# Antibody mutations at an interface with 5-hydroxyisourate hydrolase

The target is 5-hydroxyisourate hydrolase from Pseudomonadota: MGKLTTHVLDTARGKPANGVKVSLYRIDEEGLHPLATTITNNDGRTDSPLIEEGLLTSGQYQLVFATASYFRNTNTPLETLPFLDEIVIRFGVSDHNQHYHVPLLVSPYGYSTYRGS

The starting binder is an antibody Fv with a heavy and a light chain: VH: QVQLVQSGAEVKKPGASVKVSCKASGYGSSSSIIHWVRQAPGQGLEWMGYILIKEGIAKYNEKFRGKATMTSDTSASTAYMELSSLRSDDTAVYYCARLLYGKGSFAYWGQGTTVTVSS VL: DIVMTQSPSTLSASVGDRVTITCKASQDIFDYFAWYQQKPGKAPKLLISDASTLQSGVPSRFSGSGSGTEFTLTISSLQPDDFATYFCQQYFSFPWTFGQGTKLEIK

The two are predicted to dock like this:
């Protein structure tokens, strides 16, 4: 049975991003359905999967990463109105039996994501 | 036009089981996520968990794991909750509910099912 | 589990009064917070989501404020229809939890 995990790397400092709020939603015909909210740990990971084994379903999902408060807390310079704050990643799970790892690489002016393993 | 209609009140003896139903109607009813919330007499509200009607997948509040079993019938757009090994402290009103669009707040509630456990 | 603590447990007031009910969370829940009204024999009714967003059809005399760990429901001028029990709820993390309720009674 599959699960859903994430990892946040601070590419401005080359370190795991500790203290990033991560919100997970399922998207359906009624809209956004909250499934989990957590804060990344010292390794830039969540203490448990965002969706545990046995609970992952095929469908569309959304992750939201609140990054501006993280950068301010690490004394990374930001403008008063930061260029990036909430980073939204919408993605599909086509096979609920697979592990989906959806990490974020982030700096104040750029980010990337990919499907990891 | 979301509506949630629950089965009627039940009176049970300790040790029995009960199965409460919640029929969803309106837009998206067969793909609904149905939450269960209980309220003991004179008490507050307790979140019990949710079920994805279409997938039949349930997440439980750990407090109710082993007490409650959530199932669904997708074709009937109906969620079920079975309570096993009933005790007097399982006496409560059991609500099904759906969330406000994009929020974790409960905008749509069933009428409640009173379950009374008495010897 | 996040503990939601309401105060007061019971509040006596008269029609026309301004009343305030407080709810405290045991940890930061940002604005993942709601208020409900419940009358005897009825299901709860959603009043406010996201700490301050008034639900459609709820009278404007109701307002919510707060974020983080402390939240307030205010009724600016009580009407007879407002005598009920009020519950707060956090939806920041599972298990979602409610306060134990505040009963608003006629004086």
């Amino acid at each position: 049975m599959g699960k859903l995990t994430t990892h946040v790397l601070d590419t401005a400092r080359g370190k795991p991003a500790n203290g990033v709020k991560v919100s997970l939603y399922r998207i359906d015909e009624e809209g956004l359905h909250p499934l989990a909210t957590t804060i990344t740990n010292n390794d830039g990971r969540t203490d448990s999967p965002l969706i545990e084994e046995g609970l992952l379903t095929s469908g569309q999902y959304q992750l939201v990463f609140a990054t501006a408060s993280y950068f301010r807390n690490t004394n990374t310079p930001l403008e008063t109105l930061p260029f990036l704050d909430e980073i939204v990643i919408r993605f599909g799970v086509s096979d609920h039996n697979q592990h989906y790892h959806v990490p974020l690489l982030v700096s104040p002016y750029g980010y990337s994501t990919y499907r990891g393993s | 036009q979301v509506q949630l209609v629950q089965s009627g009140a039940e009176v049970k003896k300790p040790g029995a089981s009960v199965k409460v139903s919640c029929k969803a109607s309106g837009y998206g009813s067969s793909s609904s996520i149905i939450h269960w919330v209980r309220q003991a007499p004179g008490q507050g509200l307790e979140w019990m968990g949710y079920i994805l009607i279409k997938e039949g997948i349930a997440k439980y509040n750990e407090k109710f794991r082993g007490k409650a079993t959530m199932t669904s019938d997708t074709s009937a757009s109906t969620a079920y909750m079975e309570l096993s090994s009933l005790r007097s402290d399982d006496t409560a009103v059991y609500y099904c509910a759906r969330l406000l669009y994009g929020k974790g707040s409960f905008a749509y509630w069933g009428q409640g099912t009173t379950v009374t456990v008495s010897s | 589990d996040i503990v939601m603590t309401q105060s007061p447990s019971t509040l006596s007031a008269s029609v026309g009064d301004r009343v305030t009910i407080t709810c405290k969370a045991s940890q930061d829940i940002f604005d993942y917070f709601a208020w409900y009204q419940q009358k005897p024999g009825k299901a709860p009714k959603l009043l406010i989501s996201d700490a301050s967003t008034l639900q459609s059809g709820v009278p404007s005399r109701f307002s919510g404020s707060g974020s983080g760990t402390e939240f307030t429901l205010t009724i600016s001028s009580l009407q007879p229809d407002d005598f009920a029990t009020y519950f707060c709820q956090q939806y920041f993390s599972f298990p979602w939890t409610f306060g134990q309720g505040t009963k608003l009674e006629i004086k």

The site on the target includes strand residues K21, S23, Y25, R26, L32 through L35, T37 and I39, along with loop residues D28, E29, E30, G54, L55 and T57. The heavy chain meets the acidic loop, the stretch around target H33 and the patch at target L55 and T57. The light chain lies against the strands near target K21, L35 and T37.

Binder residues are always marked heavy or light, and each chain is numbered sequentially rather than by an antibody scheme. Every structure and binding outcome here is computed, with nothing measured. Each mutant is built on and compared with the baseline, the best design so far.

## 1. Heavy R98I and Y101R

In CDR-H3, heavy R98 forms a salt bridge with target E30, and heavy Y101 rests against target E30 and G31. What happens when heavy R98I and Y101R move the positive charge along the loop?

Predicted affinity falls sharply, and the mutant has no reliable placement on the target. The new arginine may be unable to replace the original charge pair, although the effects of the two mutations cannot be separated.

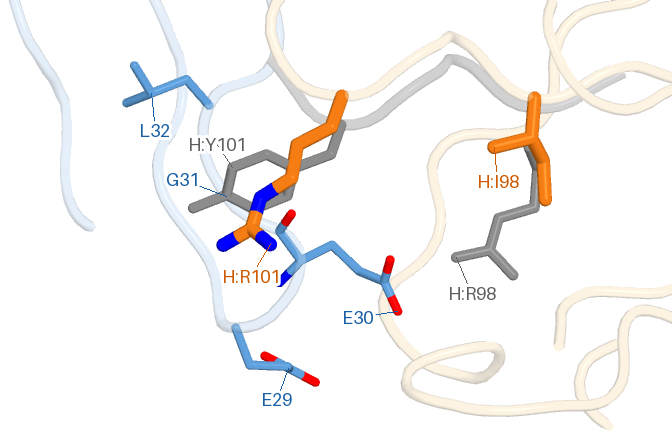
Heavy R98I and Y101R are shown with old side chains in gray, new ones in orange, and target E29, E30, G31 and L32 in blue. Each close-up shows one of several predicted models, with close polar atoms joined by dashes; some don't hold up in repeat predictions, and the text doesn't count them.

## 2. Heavy I57L

Heavy I57, in CDR-H2, sits against target L55 and T57. How does heavy I57L, a swap between isomers, affect the design?

It is predicted to diminish binding greatly. The modelled complex becomes too uncertain to assign new contacts. Leucine is similarly hydrophobic but branches one carbon farther from the backbone, so shape probably matters here.

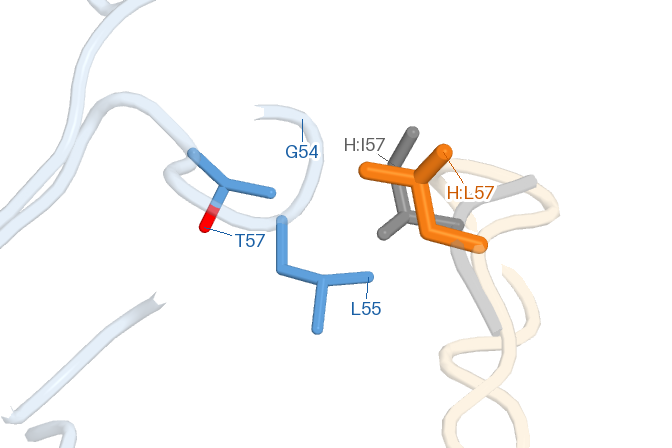
Heavy I57L appears beside target G54, L55 and T57.

## 3. Heavy L99H and G104M

Within CDR-H3, heavy L99 lies against target H33 and P34, while heavy G104 just grazes that proline. What do heavy L99H and G104M do together?

Predicted affinity falls, and no dependable binding arrangement emerges. Histidine brings polarity to a contact made by a nonpolar side chain, and methionine adds bulk where there was no side chain. Either could be responsible.

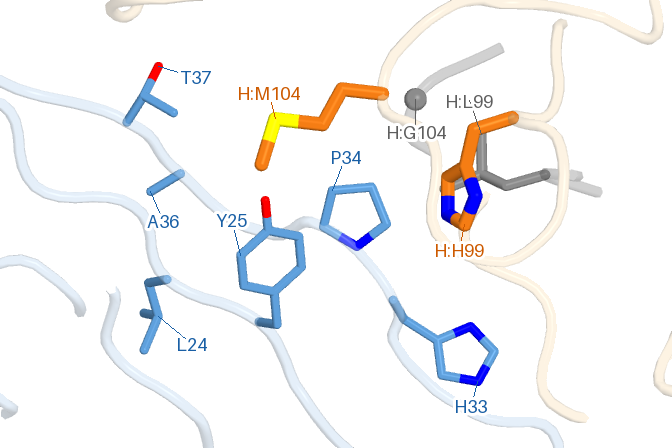
Heavy L99H and G104M are drawn with target L24, Y25, H33, P34, A36 and T37.

## 4. Heavy I33A

Heavy I33, in CDR-H1, contacts target H33. What follows when heavy I33A shortens its side chain to a methyl group?

The result is a large fall in predicted affinity. The antibody's position on the target is now uncertain, but a plausible reading is that alanine offers too little surface to cover the histidine.

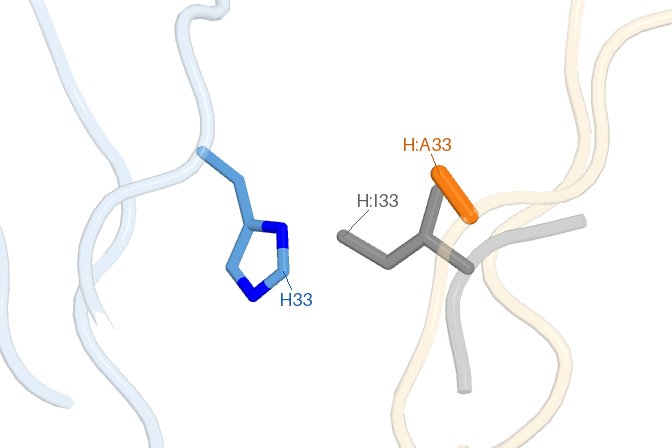
Heavy I33A is shown with target H33.

## 5. Heavy I33Y

The baseline still has heavy I33 against target H33. What if heavy I33Y puts an aromatic ring there?

Predicted affinity rises sharply, and this mutant becomes the baseline. The tyrosine keeps the contact with target H33 and also reaches target R26 and L35. Elsewhere, light Y32 gains a hydrogen bond to target K21, while heavy E55 loses its salt bridge with target R26. A broad ring can lie against arginine, histidine and leucine alike, and that wider coverage likely helps outweigh the lost charge pair.

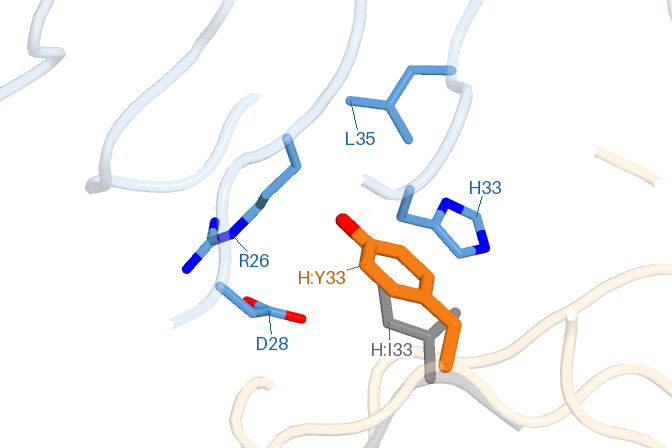
Heavy I33Y appears among target R26, D28, H33 and L35.

## 6. Light F30N

Light F30, in CDR-L1, leans on target K21 and I39. How does the smaller, polar side chain of light F30N fare?

This mutation is predicted to diminish binding substantially. Asparagine only brushes target K21 and no longer reaches target I39, which suggests that the ring is useful for covering the isoleucine and the lysine's hydrocarbon stem. The salt bridge from heavy R98 to target E30, which comes and goes between models, appears here without making up the loss.

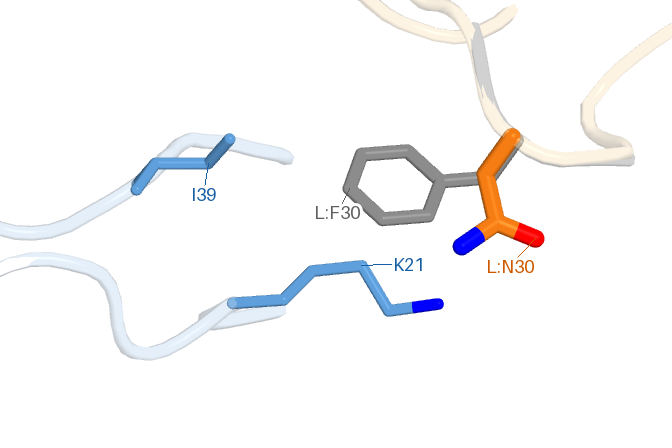
Light F30N is drawn beside target K21 and I39.

## 7. Heavy Y33F

Heavy Y33 touches target R26, H33 and L35. What changes when heavy Y33F removes its hydroxyl group?

Predicted affinity stays about level, and the baseline keeps tyrosine. Phenylalanine meets the same target residues, and the heavy R98 bridge to target E30 shows up again. The ring, more than the hydroxyl, seems to supply the value of this position.

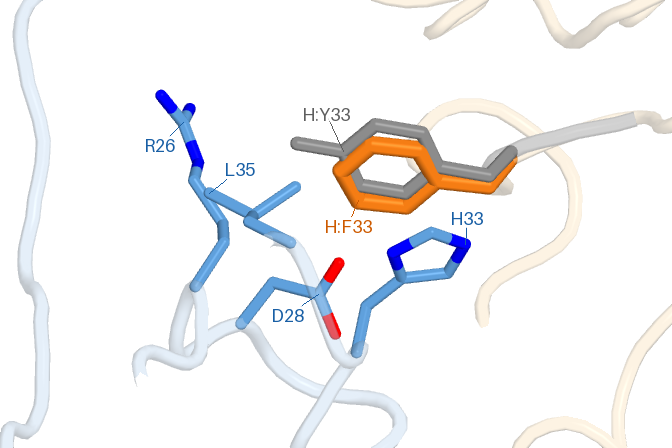
Heavy Y33F is shown with target R26, D28, H33 and L35.

## 8. Heavy H35A

Heavy H35, in CDR-H1, makes a hydrogen bond to target H33. What is the effect of heavy H35A?

Predicted affinity falls steeply, and the modelled complex is no longer trustworthy. Alanine's side chain cannot form that hydrogen bond and leaves space unfilled. Target H33 probably benefits from a polar partner as well as nonpolar neighbours.

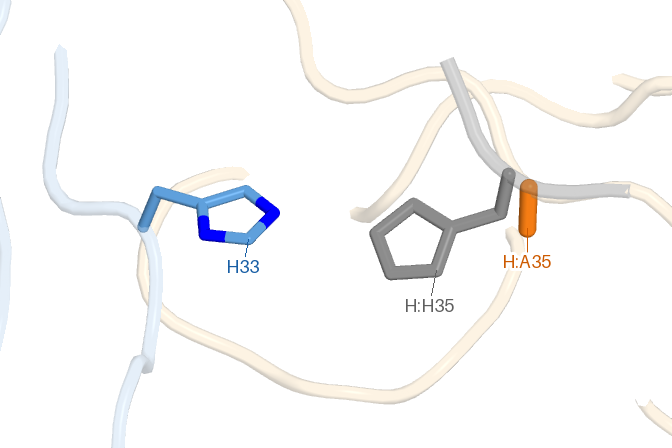
Heavy H35A is laid onto the earlier design's pose, beside target H33.

## 9. Heavy S31T

In the baseline, heavy S31 of CDR-H1 makes only a glancing contact with target D28. Does the extra methyl group of heavy S31T matter?

Predicted binding is essentially unchanged, so serine stays. Threonine forms a hydrogen bond to target E29, and heavy R98 pairs with target E30. The new hydrogen bond may bring little net benefit because it replaces bonds that both groups could make with water.

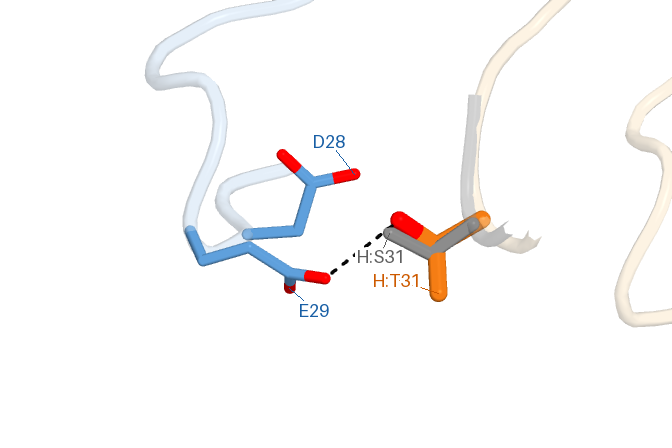
Heavy S31T appears next to target D28 and E29.

## 10. Heavy I57Y and light F92E

Heavy I57 contacts target L55 and T57, while light F92, in CDR-L3, covers target T37 and I39. What comes of combining heavy I57Y with light F92E?

The pair is predicted to diminish binding severely, leaving no clear placement from which to read contacts. Tyrosine may fit poorly where even leucine is disfavored, and glutamate puts a charge where a ring covered nonpolar surface. Neither mutation can be blamed alone.

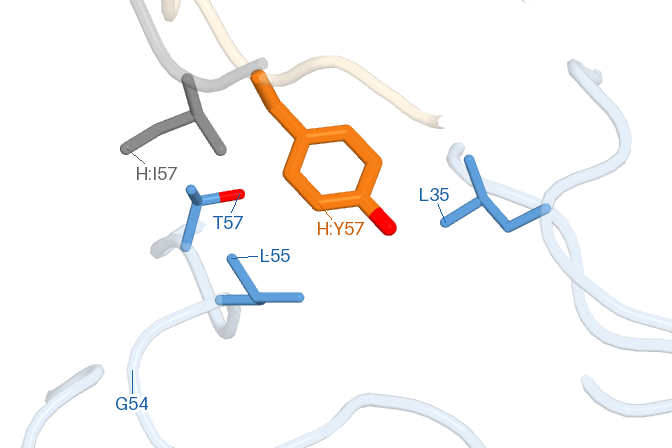
Heavy I57Y is drawn with target L35, G54, L55 and T57.

## 11. Light Y32V

Light Y32, in CDR-L1, hydrogen bonds to target K21 and S23 and lies against target K21 and T37. How does light Y32V compare?

Predicted affinity falls far below the baseline. Valine retains only a faint contact with target K21, and its shorter reach and missing hydroxyl likely explain the loss. Gains elsewhere do not compensate: heavy Y27 bonds to the backbone of target E29, heavy R98 pairs with target E30, and light F92 meets target K21.

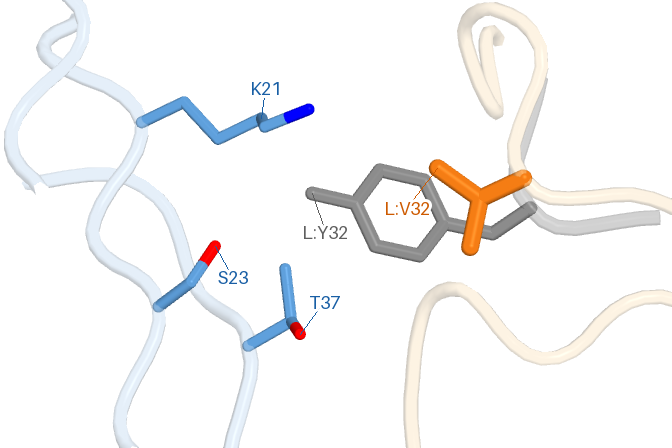
Light Y32V is shown beside target K21, S23 and T37.

## 12. Heavy A58Y

Heavy A58, in CDR-H2, is just within reach of target L55. What does the much larger side chain of heavy A58Y do?

It brings a steep fall in predicted affinity. The tyrosine finds no consistent partner on the target. Meanwhile, heavy Y33 loses contact with target R26 and L35, and heavy E55 with target T57. The added bulk may shift the loop or the way the heavy chain sits on the target.

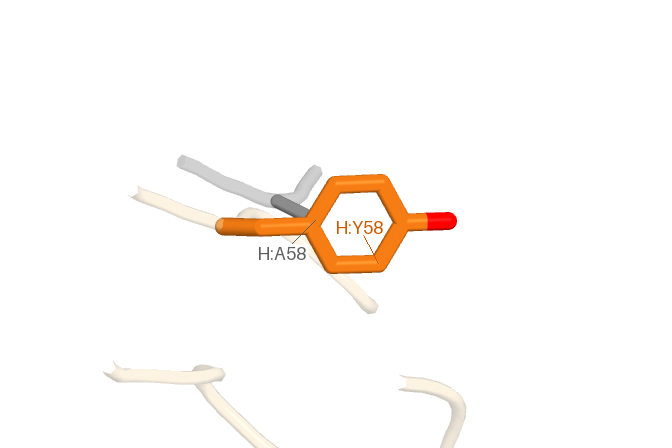
Heavy A58Y is shown with no target residue close enough to be drawn.

## 13. Heavy L52Y

Heavy L52, also in CDR-H2, skims target R26 and T57. How does the design respond to heavy L52Y?

Predicted affinity holds roughly steady, and the mutation is not carried forward. Tyrosine makes fuller contact with target R26 but no longer grazes target T57, and the heavy R98 bridge to target E30 is present. Since heavy Y33 already lies against target R26, more coverage may add little.

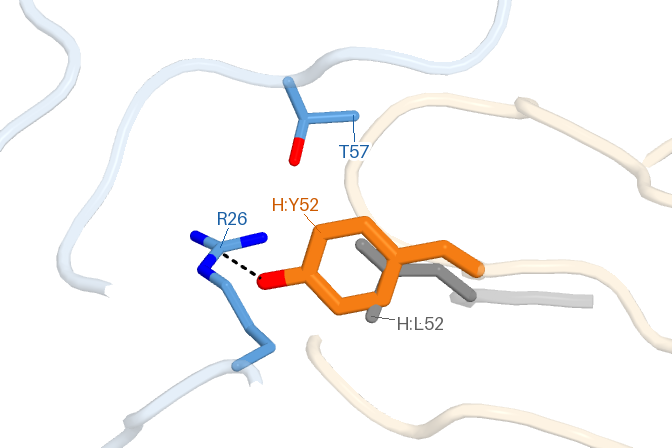
Heavy L52Y appears with target R26 and T57.

## 14. Heavy S32N and light F94M

Heavy S32, in CDR-H1, has no lasting contact with the target, while light F94, in CDR-L3, rests on target L35. What happens with heavy S32N and light F94M?

Together they are predicted to boost binding, and both enter the baseline. Asparagine still has no regular target partner, methionine lightly touches target P34 and L35, and light F92 gains contact with target K21. These contacts do not clearly explain the gain. Flexible methionine might let the light chain settle better, or asparagine might influence its own loop, but neither mutation is tested alone.

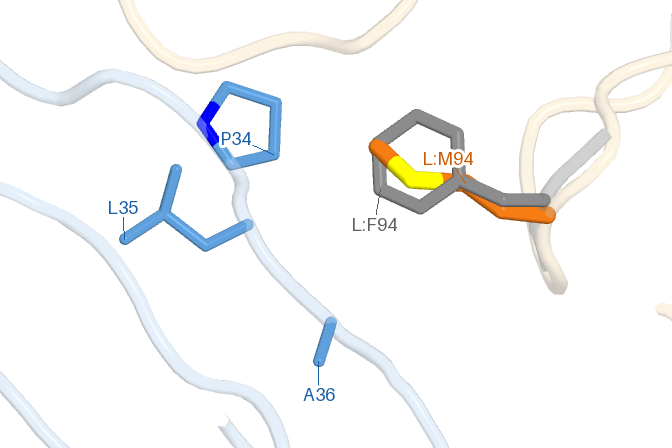
Light F94M is drawn beside target P34, L35 and A36.

## 15. Heavy L99P

Heavy L99 still lies against target H33 and P34. What is the effect of placing proline there with heavy L99P?

Predicted affinity falls by a wide margin, and the antibody cannot be placed with confidence. Proline has less reach than leucine and restricts the backbone, so it may both remove packing and distort CDR-H3.

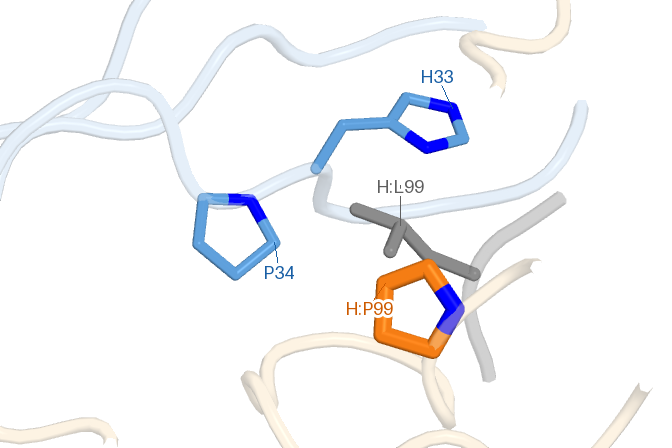
Heavy L99P is shown with target H33 and P34.

## 16. Heavy Y33H

Heavy Y33 spans target R26, H33 and L35. How does a different aromatic ring, introduced by heavy Y33H, behave?

It is predicted to diminish binding markedly. Of those partners, the new histidine keeps only target H33. Heavy Y27 also loses contact with target E30, and light Y32 its hydrogen bond to target K21. New salt bridges, from heavy K54 to target E29 and heavy E55 to target R26, do not compensate, nor does a backbone hydrogen bond between heavy S31 and target E30. Histidine is probably too small and polar for the role that tyrosine and phenylalanine share.

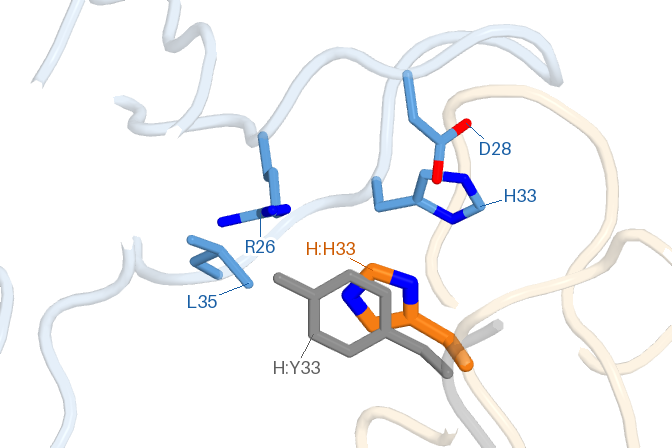
Heavy Y33H appears among target R26, D28, H33 and L35.

## 17. Heavy Y101P

Heavy Y101 rests against target E30 and G31. What does proline do at this point in CDR-H3, in heavy Y101P?

Predicted affinity rises, and the mutant becomes the baseline. Proline makes only light contact with target E30 and L32, so direct packing does not account for the gain. It may instead steady the loop next to heavy G102, whose backbone hydrogen bonds to the backbone of target L32.

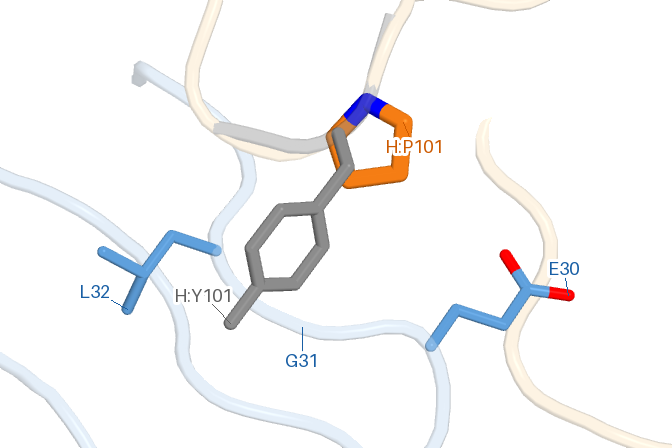
Heavy Y101P is drawn with target E30, G31 and L32.

## What this target wants from a binder

The best design overall carries heavy S32N, I33Y and Y101P with light F94M: VH: QVQLVQSGAEVKKPGASVKVSCKASGYGSSSNYIHWVRQAPGQGLEWMGYILIKEGIAKYNEKFRGKATMTSDTSASTAYMELSSLRSDDTAVYYCARLLPGKGSFAYWGQGTTVTVSS VL: DIVMTQSPSTLSASVGDRVTITCKASQDIFDYFAWYQQKPGKAPKLLISDASTLQSGVPSRFSGSGSGTEFTLTISSLQPDDFATYFCQQYFSMPWTFGQGTKLEIK

Its predicted affinity is far above that of the starting antibody, and its interface is modelled with confidence.

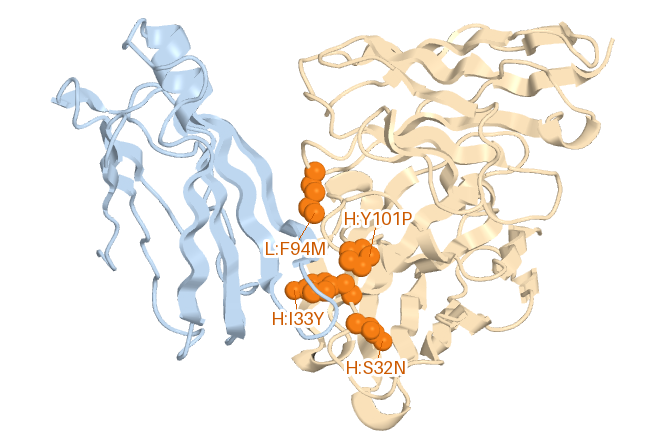
The whole final complex shows the target in pale blue and the binder in pale orange, with side chains that differ from the start as orange spheres.

The predictions favor a binder that surrounds target H33 and P34. Heavy position 33 does best with a tyrosine or phenylalanine ring that also reaches target R26 and L35. Heavy H35 supplies a hydrogen bond and heavy L99 nonpolar packing. Heavy Y50 and light W96 also touch this patch, though neither is varied.

Around that centre, the models favor isoleucine at heavy 57 against target L55 and T57, and aromatic residues at light 30 and 32 near target K21. Light F92 and the heavy R98 salt bridge look worth keeping, although both are changed only in paired mutants. Proline is favored at heavy 101, and heavy N32 and light M94 are supported only as a pair.

The predictions argue against shrinking the contact residues at heavy 33 and 35 or light 30 and 32, and against leucine at heavy 57, tyrosine at heavy 58 and proline at heavy 99. Extra polar contacts with the target's acidic loop do not reliably raise predicted affinity, and in these mutants they do not make up for lost packing on the strands.